Tuning a nanobody against an SRPBCC family protein

The starting design is a 113-residue nanobody that sits across several strands and neighbouring loops of an SRPBCC family protein from Nonomuraea typhae, touching it with all three CDRs. The structures and binding effects described here are model predictions, so experiments could show something different.

Target sequence: METVENSVVIGSTPSRVYELCADLGLWPTVFSAVESVAQNRVVENEVVAEMKVIDDLGESVTWCHWYYFPAHFYIGFEVLSLPPSTVVLNGSWHVRPDKGGARLEIVHNFLTEVDAEAASGDLAKVLHRSTERVLGELSTYLQRERDEAGNPGASRRPVPSAWPVSAGGDVALVL

Starting nanobody: DVQLQASGGGSVQAGGSLRLSCVASQNLFDNFLLGWYRQVPGSQRERVALIGADEALYAGSVEGRFTISRDNAKNSIYLQMNNLKPEDSAVYYCRAMYRGDYWGQGTQVTVSS

Predicted structure:
């Protein structure tokens, strides 16, 4: 069992950071690699979502089961459309207060097939890099939101996806 | 590593009750999300219930009949299973998630008609 942890400190309130993380409908606007999200609610606070991702390796589809615990700003997930040689992939998004803002932590847990040790090392690197990109784009989005709140006369729509899809990137983004 | 030991399985007639227990070898403070899963031979493991700090989520097939709980002081999680049906027969596994992903060895539940 391998664990990959990523975190960022964000100058927005914990509740606002959680709200953005939990709103899968906004993800195509926030994250450059997310083309679309289709949601299917299973029960209250649980969603099965299909996410179309476009990255350096082209277009792919990811299916995840999402679990929401809003009282603690916690989101659990399990990947249903596992990458090749992957036995399990799950994780969490967790928001906590931190020095007048928030800390967002994203955790991935995975296990590869016994004879796929090279694939295990590659998946860990891909998860780390793609999650750093996710944290960076989310932080940038919230920073722009804060800047606009401090300057209410500057009404600005989010820039259309001007972030290039890199030609030399890794495996599809896992959110 | 966290080691989980499940117990409390057994045989019961339909309509009966059982209480499953799972004891962790270490405190569960870093494992926010705890759960129970079940597996029938030849099938994938099915989620039965999850619990965070105090919020619980249930599979539709067990909602209203099963109750998950946790006792952090005892490093334990429980599954109270009421009004058991033959379809509930399976090996039940406890799971601890958040920082790492750990499974118990399972405990057999058999419900006869």

Numbering is sequential along each chain, with no antibody scheme. The nanobody's Phe32 and Leu33 in CDR1, and Leu50, Ala53, Asp54, Glu55 and Leu57 in CDR2, cover an aromatic patch made of the target's Tyr67, Phe69, His72 and Tyr74. CDR3 meets a more polar surface, where Arg95 pairs with target Glu78, and Arg99 with target Glu5 and Glu105. Framework Arg47 adds a salt bridge to target Glu46. Each round modifies the current lead, meaning the best design so far, and is judged against it.

Round 1 tries G100Y in CDR3, which is predicted to bind worse than the start. Gly100 hydrogen bonds through its backbone to target Asn109, whereas the tyrosine variant cannot be placed with confidence. A large ring may be hard to fit where the main chain itself approaches the target.

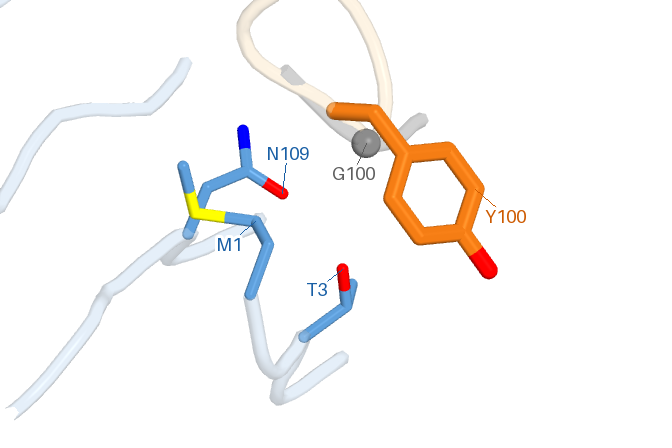
G100Y near target Met1, Thr3 and Asn109, with the old side chain in gray, the new one in orange and target residues in blue. Each close-up shows one of several predicted models, with close polar atoms joined by dashes; the discussion ignores those that don't recur across predictions.

In round 2, D101N comes out behind in the prediction. The nanobody's Asp101 rests against target Met1 and hydrogen bonds to Asn90. Asparagine has nearly the same shape without the negative charge, so the charge may matter, although the variant's pose is too uncertain to show how.

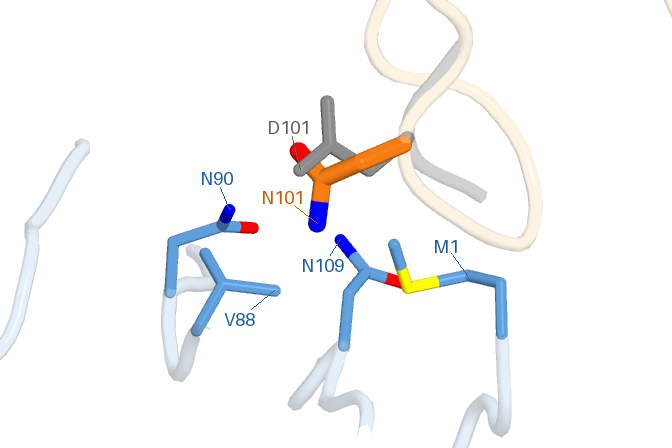
D101N laid onto the earlier design's pose, beside target Met1, Val88, Asn90 and Asn109.

Round 3, G100A, gives a poorer predicted binder. No reliable pose shows whether the backbone bond to target Asn109 survives. Since even a methyl group is unfavorable, the loop may need a backbone conformation that glycine adopts more easily than other residues.

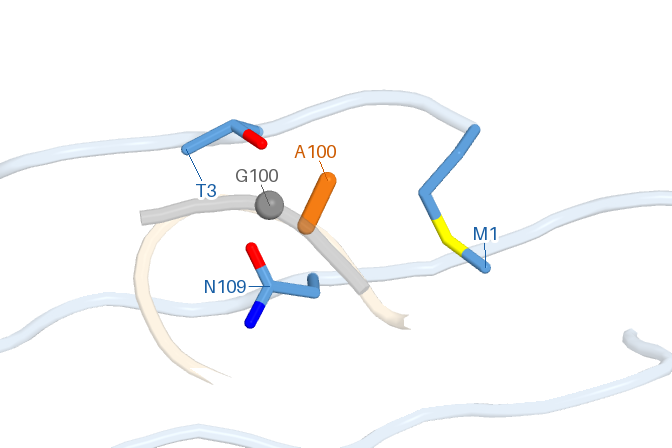
G100A with target Met1, Thr3 and Asn109.

Round 4 makes the CDR2 replacement D54N, which is expected to reduce affinity. Asp54 hydrogen bonds to target His72, and the asparagine's contacts are unresolved. A carboxylate generally accepts hydrogen bonds more strongly than an amide, which could make it the better partner for this histidine.

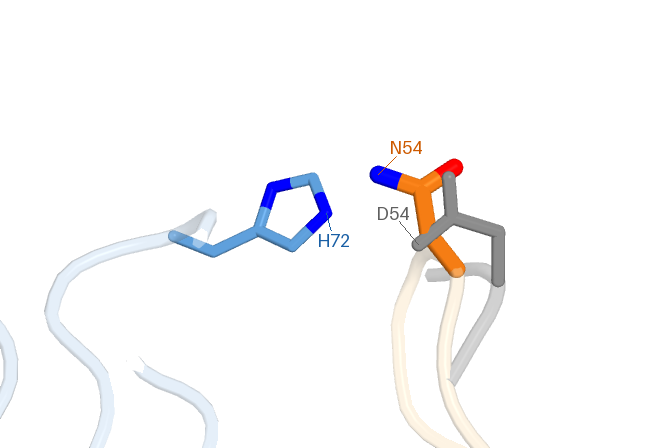
D54N superimposed on the earlier design's pose, next to target His72.

With L33Y in round 5, predicted binding is about unchanged, and the starting design remains the current lead. Leu33 lies against target Phe69 and Tyr74. Tyrosine could plausibly suit those rings too, but its placement is uncertain, so there is no evidence of new stacking.

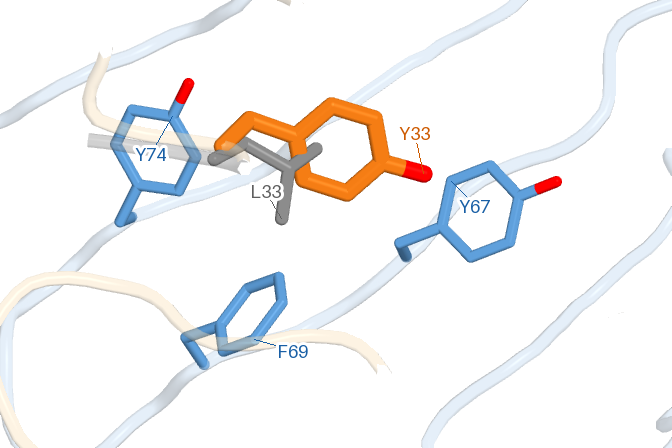
L33Y among target Tyr67, Phe69 and Tyr74.

Round 6 brings A53V, which is expected to enhance affinity greatly and becomes the current lead. Both alanine and valine touch target His72, but valine offers the ring more nonpolar surface. CDR3 also changes: Arg99 and the Gly100 backbone gain contact with target Thr3, while Tyr98 loses its packing against target Tyr74 and Ser92 and its hydrogen bond to His94. The benefit may therefore reflect a broader reseating of the nanobody as well as a closer local fit.

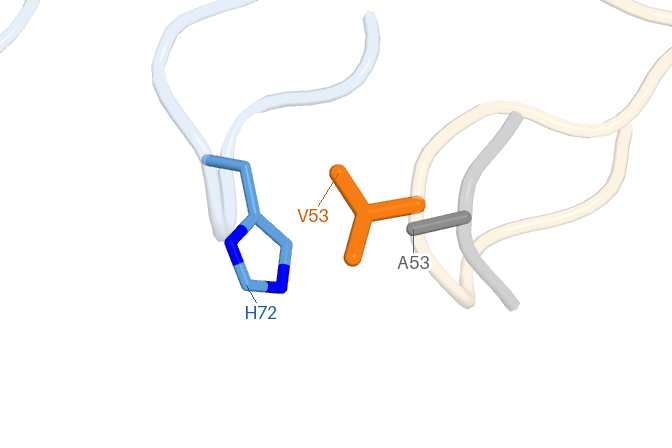
A53V beside target His72.

In round 7, E55S is predicted to bind far worse. In the current lead, Glu55 lies against target Phe69 and Ala71 and hydrogen bonds to the Ala71 backbone. Serine is probably too short to provide both the packing and the polar contact, though the variant yields no dependable pose.

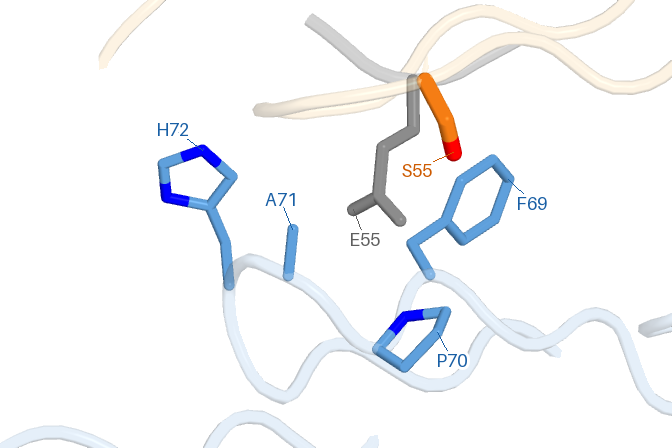
E55S laid onto the earlier design's pose, with target Phe69, Pro70, Ala71 and His72.

Round 8, L50A, is predicted to be very harmful. Leu50 presses against target Tyr67, and the alanine variant has no clear placement. Trimming leucine to a methyl group likely leaves a gap over this part of the aromatic patch.

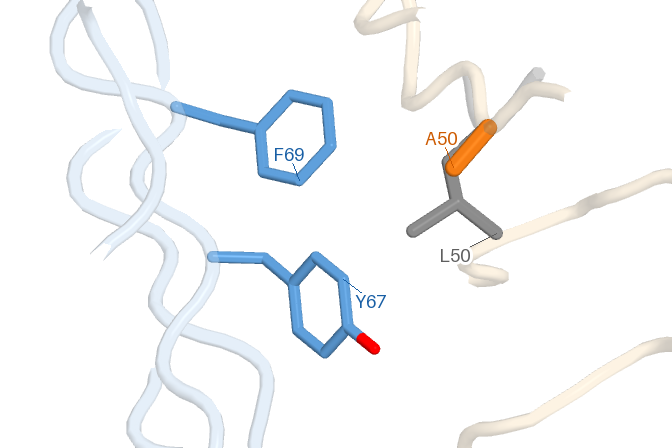
L50A with target Tyr67 and Phe69.

I51T, in round 9, comes out far behind in the prediction. Ile51 only grazes target Phe69, and the threonine variant's pose is uncertain, so direct contacts do not explain the loss. This isoleucine commonly faces into a nanobody's own core, and a smaller, polar residue might support CDR2 less well.

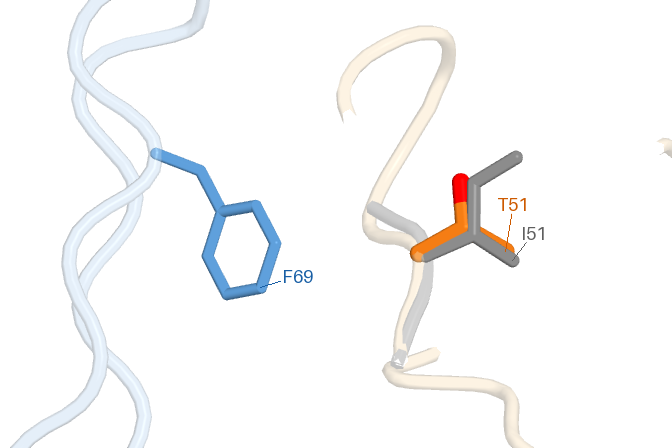
I51T near target Phe69.

Round 10 tries F32W in CDR1, giving a better predicted binder that is carried forward with A53V. Phe32 no longer has a consistent target contact at this stage, and tryptophan makes none either. Elsewhere, nanobody Tyr98 gains packing against target Glu105 and Val107, while Arg47 loses its packing on target Tyr67. The larger ring may act indirectly by changing how the loops sit.

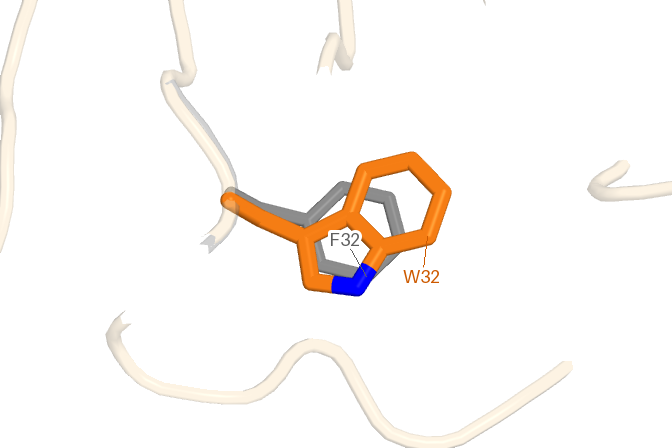
F32W, with no target residue close enough to be drawn.

In round 11, G100N is expected to reduce affinity sharply. The Gly100 backbone now hydrogen bonds to target Thr3 and Asn109, and the asparagine variant cannot be positioned reliably. Aromatic, small and polar replacements have all fallen behind, which suggests that having no side chain is what suits this spot.

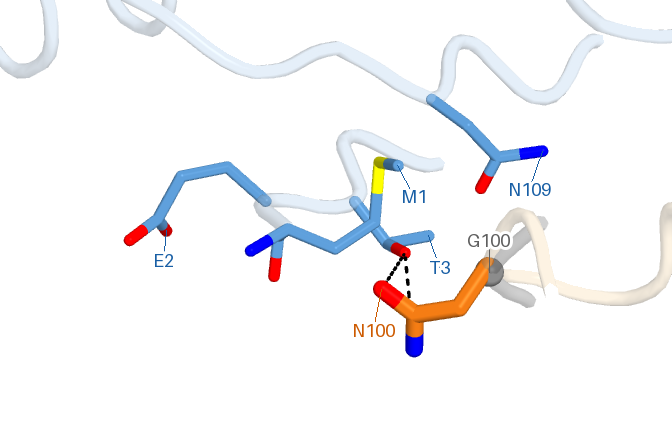
G100N alongside target Met1, Glu2, Thr3 and Asn109.

Round 12 introduces M97Y in CDR3, a much poorer predicted binder. Met97 only brushes target Tyr74 and Asn90, whereas tyrosine packs against Asn90 and Gly91. The added contact does not account for the result. One possibility is that the rigid ring crowds the interface or strains the loop.

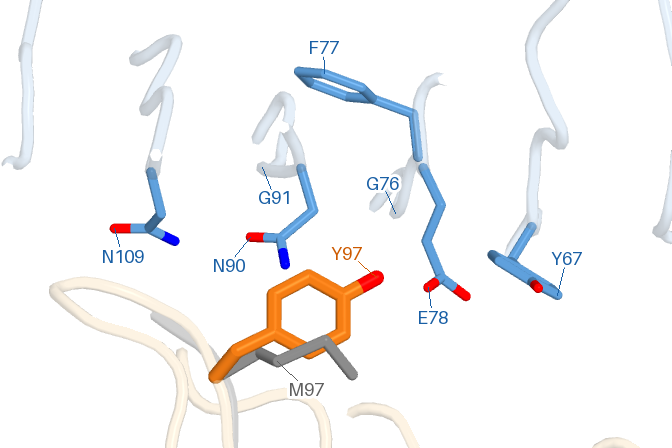
M97Y with target residues including Tyr67, Glu78, Asn90 and Gly91.

L33V, in round 13, is predicted to bind worse. Valine still touches target Phe69 and Tyr74, as leucine does. However, the nanobody's Asn31 loses a backbone hydrogen bond to target Tyr74, and its Tyr98 loses the packing on target Glu105 and Val107. A shorter side chain that branches close to the backbone may keep its own partners only by shifting the surrounding loops.

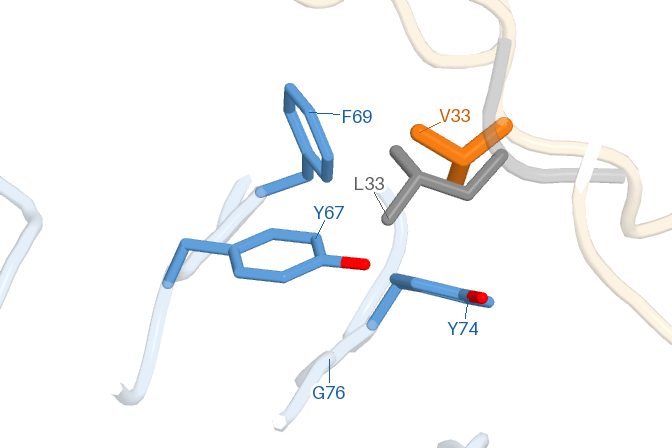
L33V facing target Tyr67, Phe69, Tyr74 and Gly76.

Round 14 tries L33M, which is predicted to be harmless but no real help, so leucine stays. Methionine retains target Phe69 and Tyr74 and also reaches Tyr67, while nanobody Met97 gains packing on target Asn90 and Gly91. Together with the tyrosine and valine results, this suggests that position 33 needs at least leucine's reach and gains little from more.

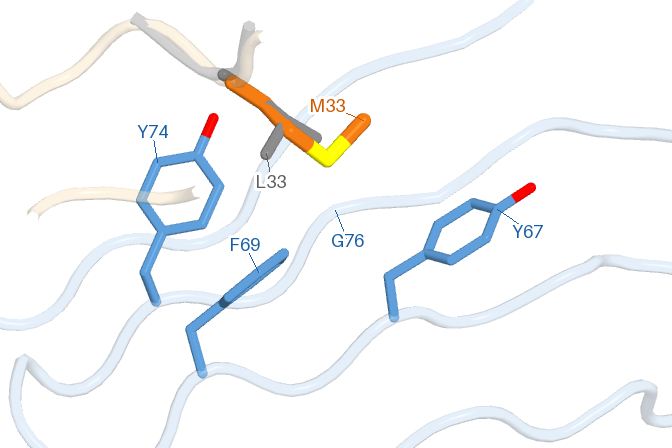
L33M facing target Tyr67, Phe69, Tyr74 and Gly76.

In round 15, the CDR2 replacement G52F comes out ahead in the prediction and joins F32W/A53V in the current lead. Gly52 scarcely reaches target Phe69, but phenylalanine nestles against Phe69, His72, Tyr74 and His94, apparently filling unused space among those rings. The nanobody also gains a hydrogen bond from Tyr37 to target Glu78, and packing from Arg47 and Leu50 onto target Tyr67 and Phe69, respectively. These gains seem to outweigh losing the Asn31 backbone bond to target Tyr74 and the Tyr98 packing on target Glu105.

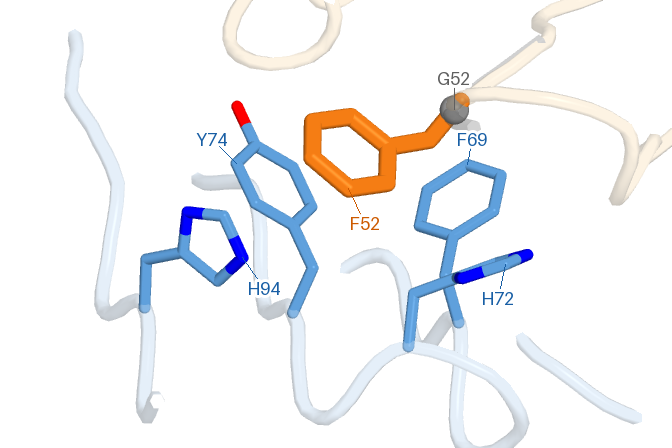
G52F among target Phe69, His72, Tyr74 and His94.

Round 16, R95K, comes out about level in the prediction and is not kept. Lysine preserves arginine's salt bridge to target Glu78, suggesting that positive charge is the main requirement. Extra packing by nanobody Met97 on target Asn90 and Gly91, and by Asp101 on target Asn90, brings no clear advantage.

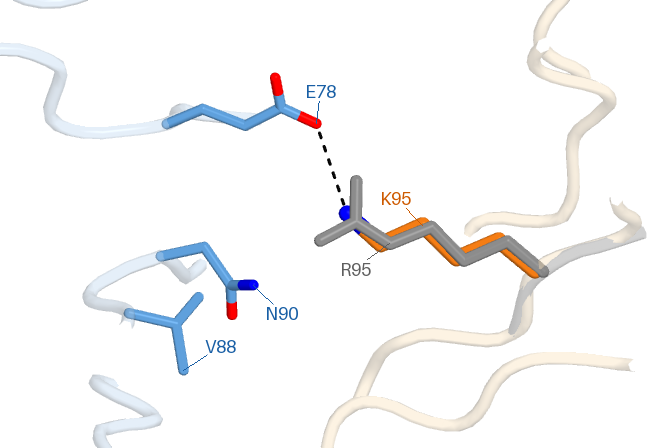
R95K with target Glu78, Val88 and Asn90.

With D101E in round 17, expected affinity is about the same, and aspartate is retained. Glutamate keeps the hydrogen bond to target Asn90 but gives up the packing on Met1, while nanobody Met97 gains contact with target Gly91. Set beside D101N, which was tried on the starting design, this suggests that the carboxylate matters more than its exact reach.

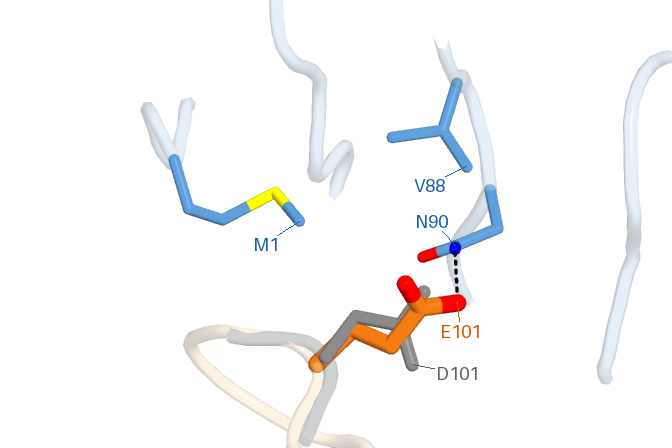
D101E beside target Met1, Val88 and Asn90.

Round 18 tries M97L, which is predicted to bind about equally well and leaves the current lead unchanged. Methionine and leucine both just skim target Asn90. The position appears to accept a medium-sized aliphatic side chain much more readily than tyrosine.

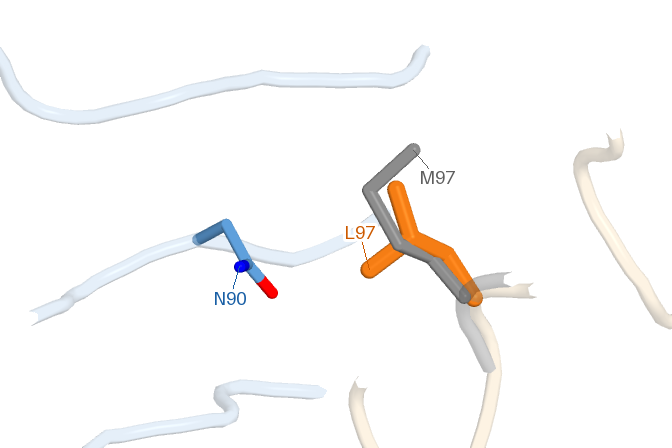
M97L near target Asn90.

The best design overall is F32W/G52F/A53V, which is predicted to bind far better than the start and has a confidently modelled interface.

Final nanobody: DVQLQASGGGSVQAGGSLRLSCVASQNLFDNWLLGWYRQVPGSQRERVALIFVDEALYAGSVEGRFTISRDNAKNSIYLQMNNLKPEDSAVYYCRAMYRGDYWGQGTQVTVSS

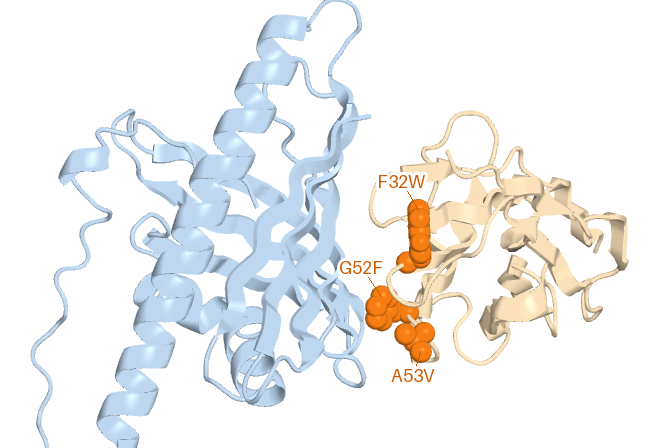
The whole final complex, with the target in pale blue, the nanobody in pale orange and the side chains changed by F32W/G52F/A53V as orange spheres.

Against this target, the predictions favor thorough nonpolar coverage of its Tyr67, Phe69, His72 and Tyr74. On the nanobody, that means phenylalanine at 52, valine at 53, leucine at 50, and leucine or methionine at 33, with the untested Leu57 completing the patch. Asp54 and Glu55 supply hydrogen bonds to the target loop carrying Ala71 and His72. Trp32 and Ile51 are also favored despite little direct contact, possibly because they support the binding loops.

On the polar side, the favored design meets the target's glutamates with positive charges at nanobody positions 47, 95 and 99. Only 95 was varied, and it accepts arginine or lysine. Nanobody Tyr37 and Tyr98 add hydrogen bonds to target Glu78 and Glu105, respectively, and the predictions prefer glycine at 100 and an acidic residue at 101.

The changes to avoid on the nanobody are shortening Leu33, Leu50 or Glu55, putting threonine at 51, turning Asp54 or Asp101 into an amide, adding a side chain at 100, and placing tyrosine at 97. Many of these variants lack a trustworthy pose, so the reasons for their weaker predicted binding remain tentative.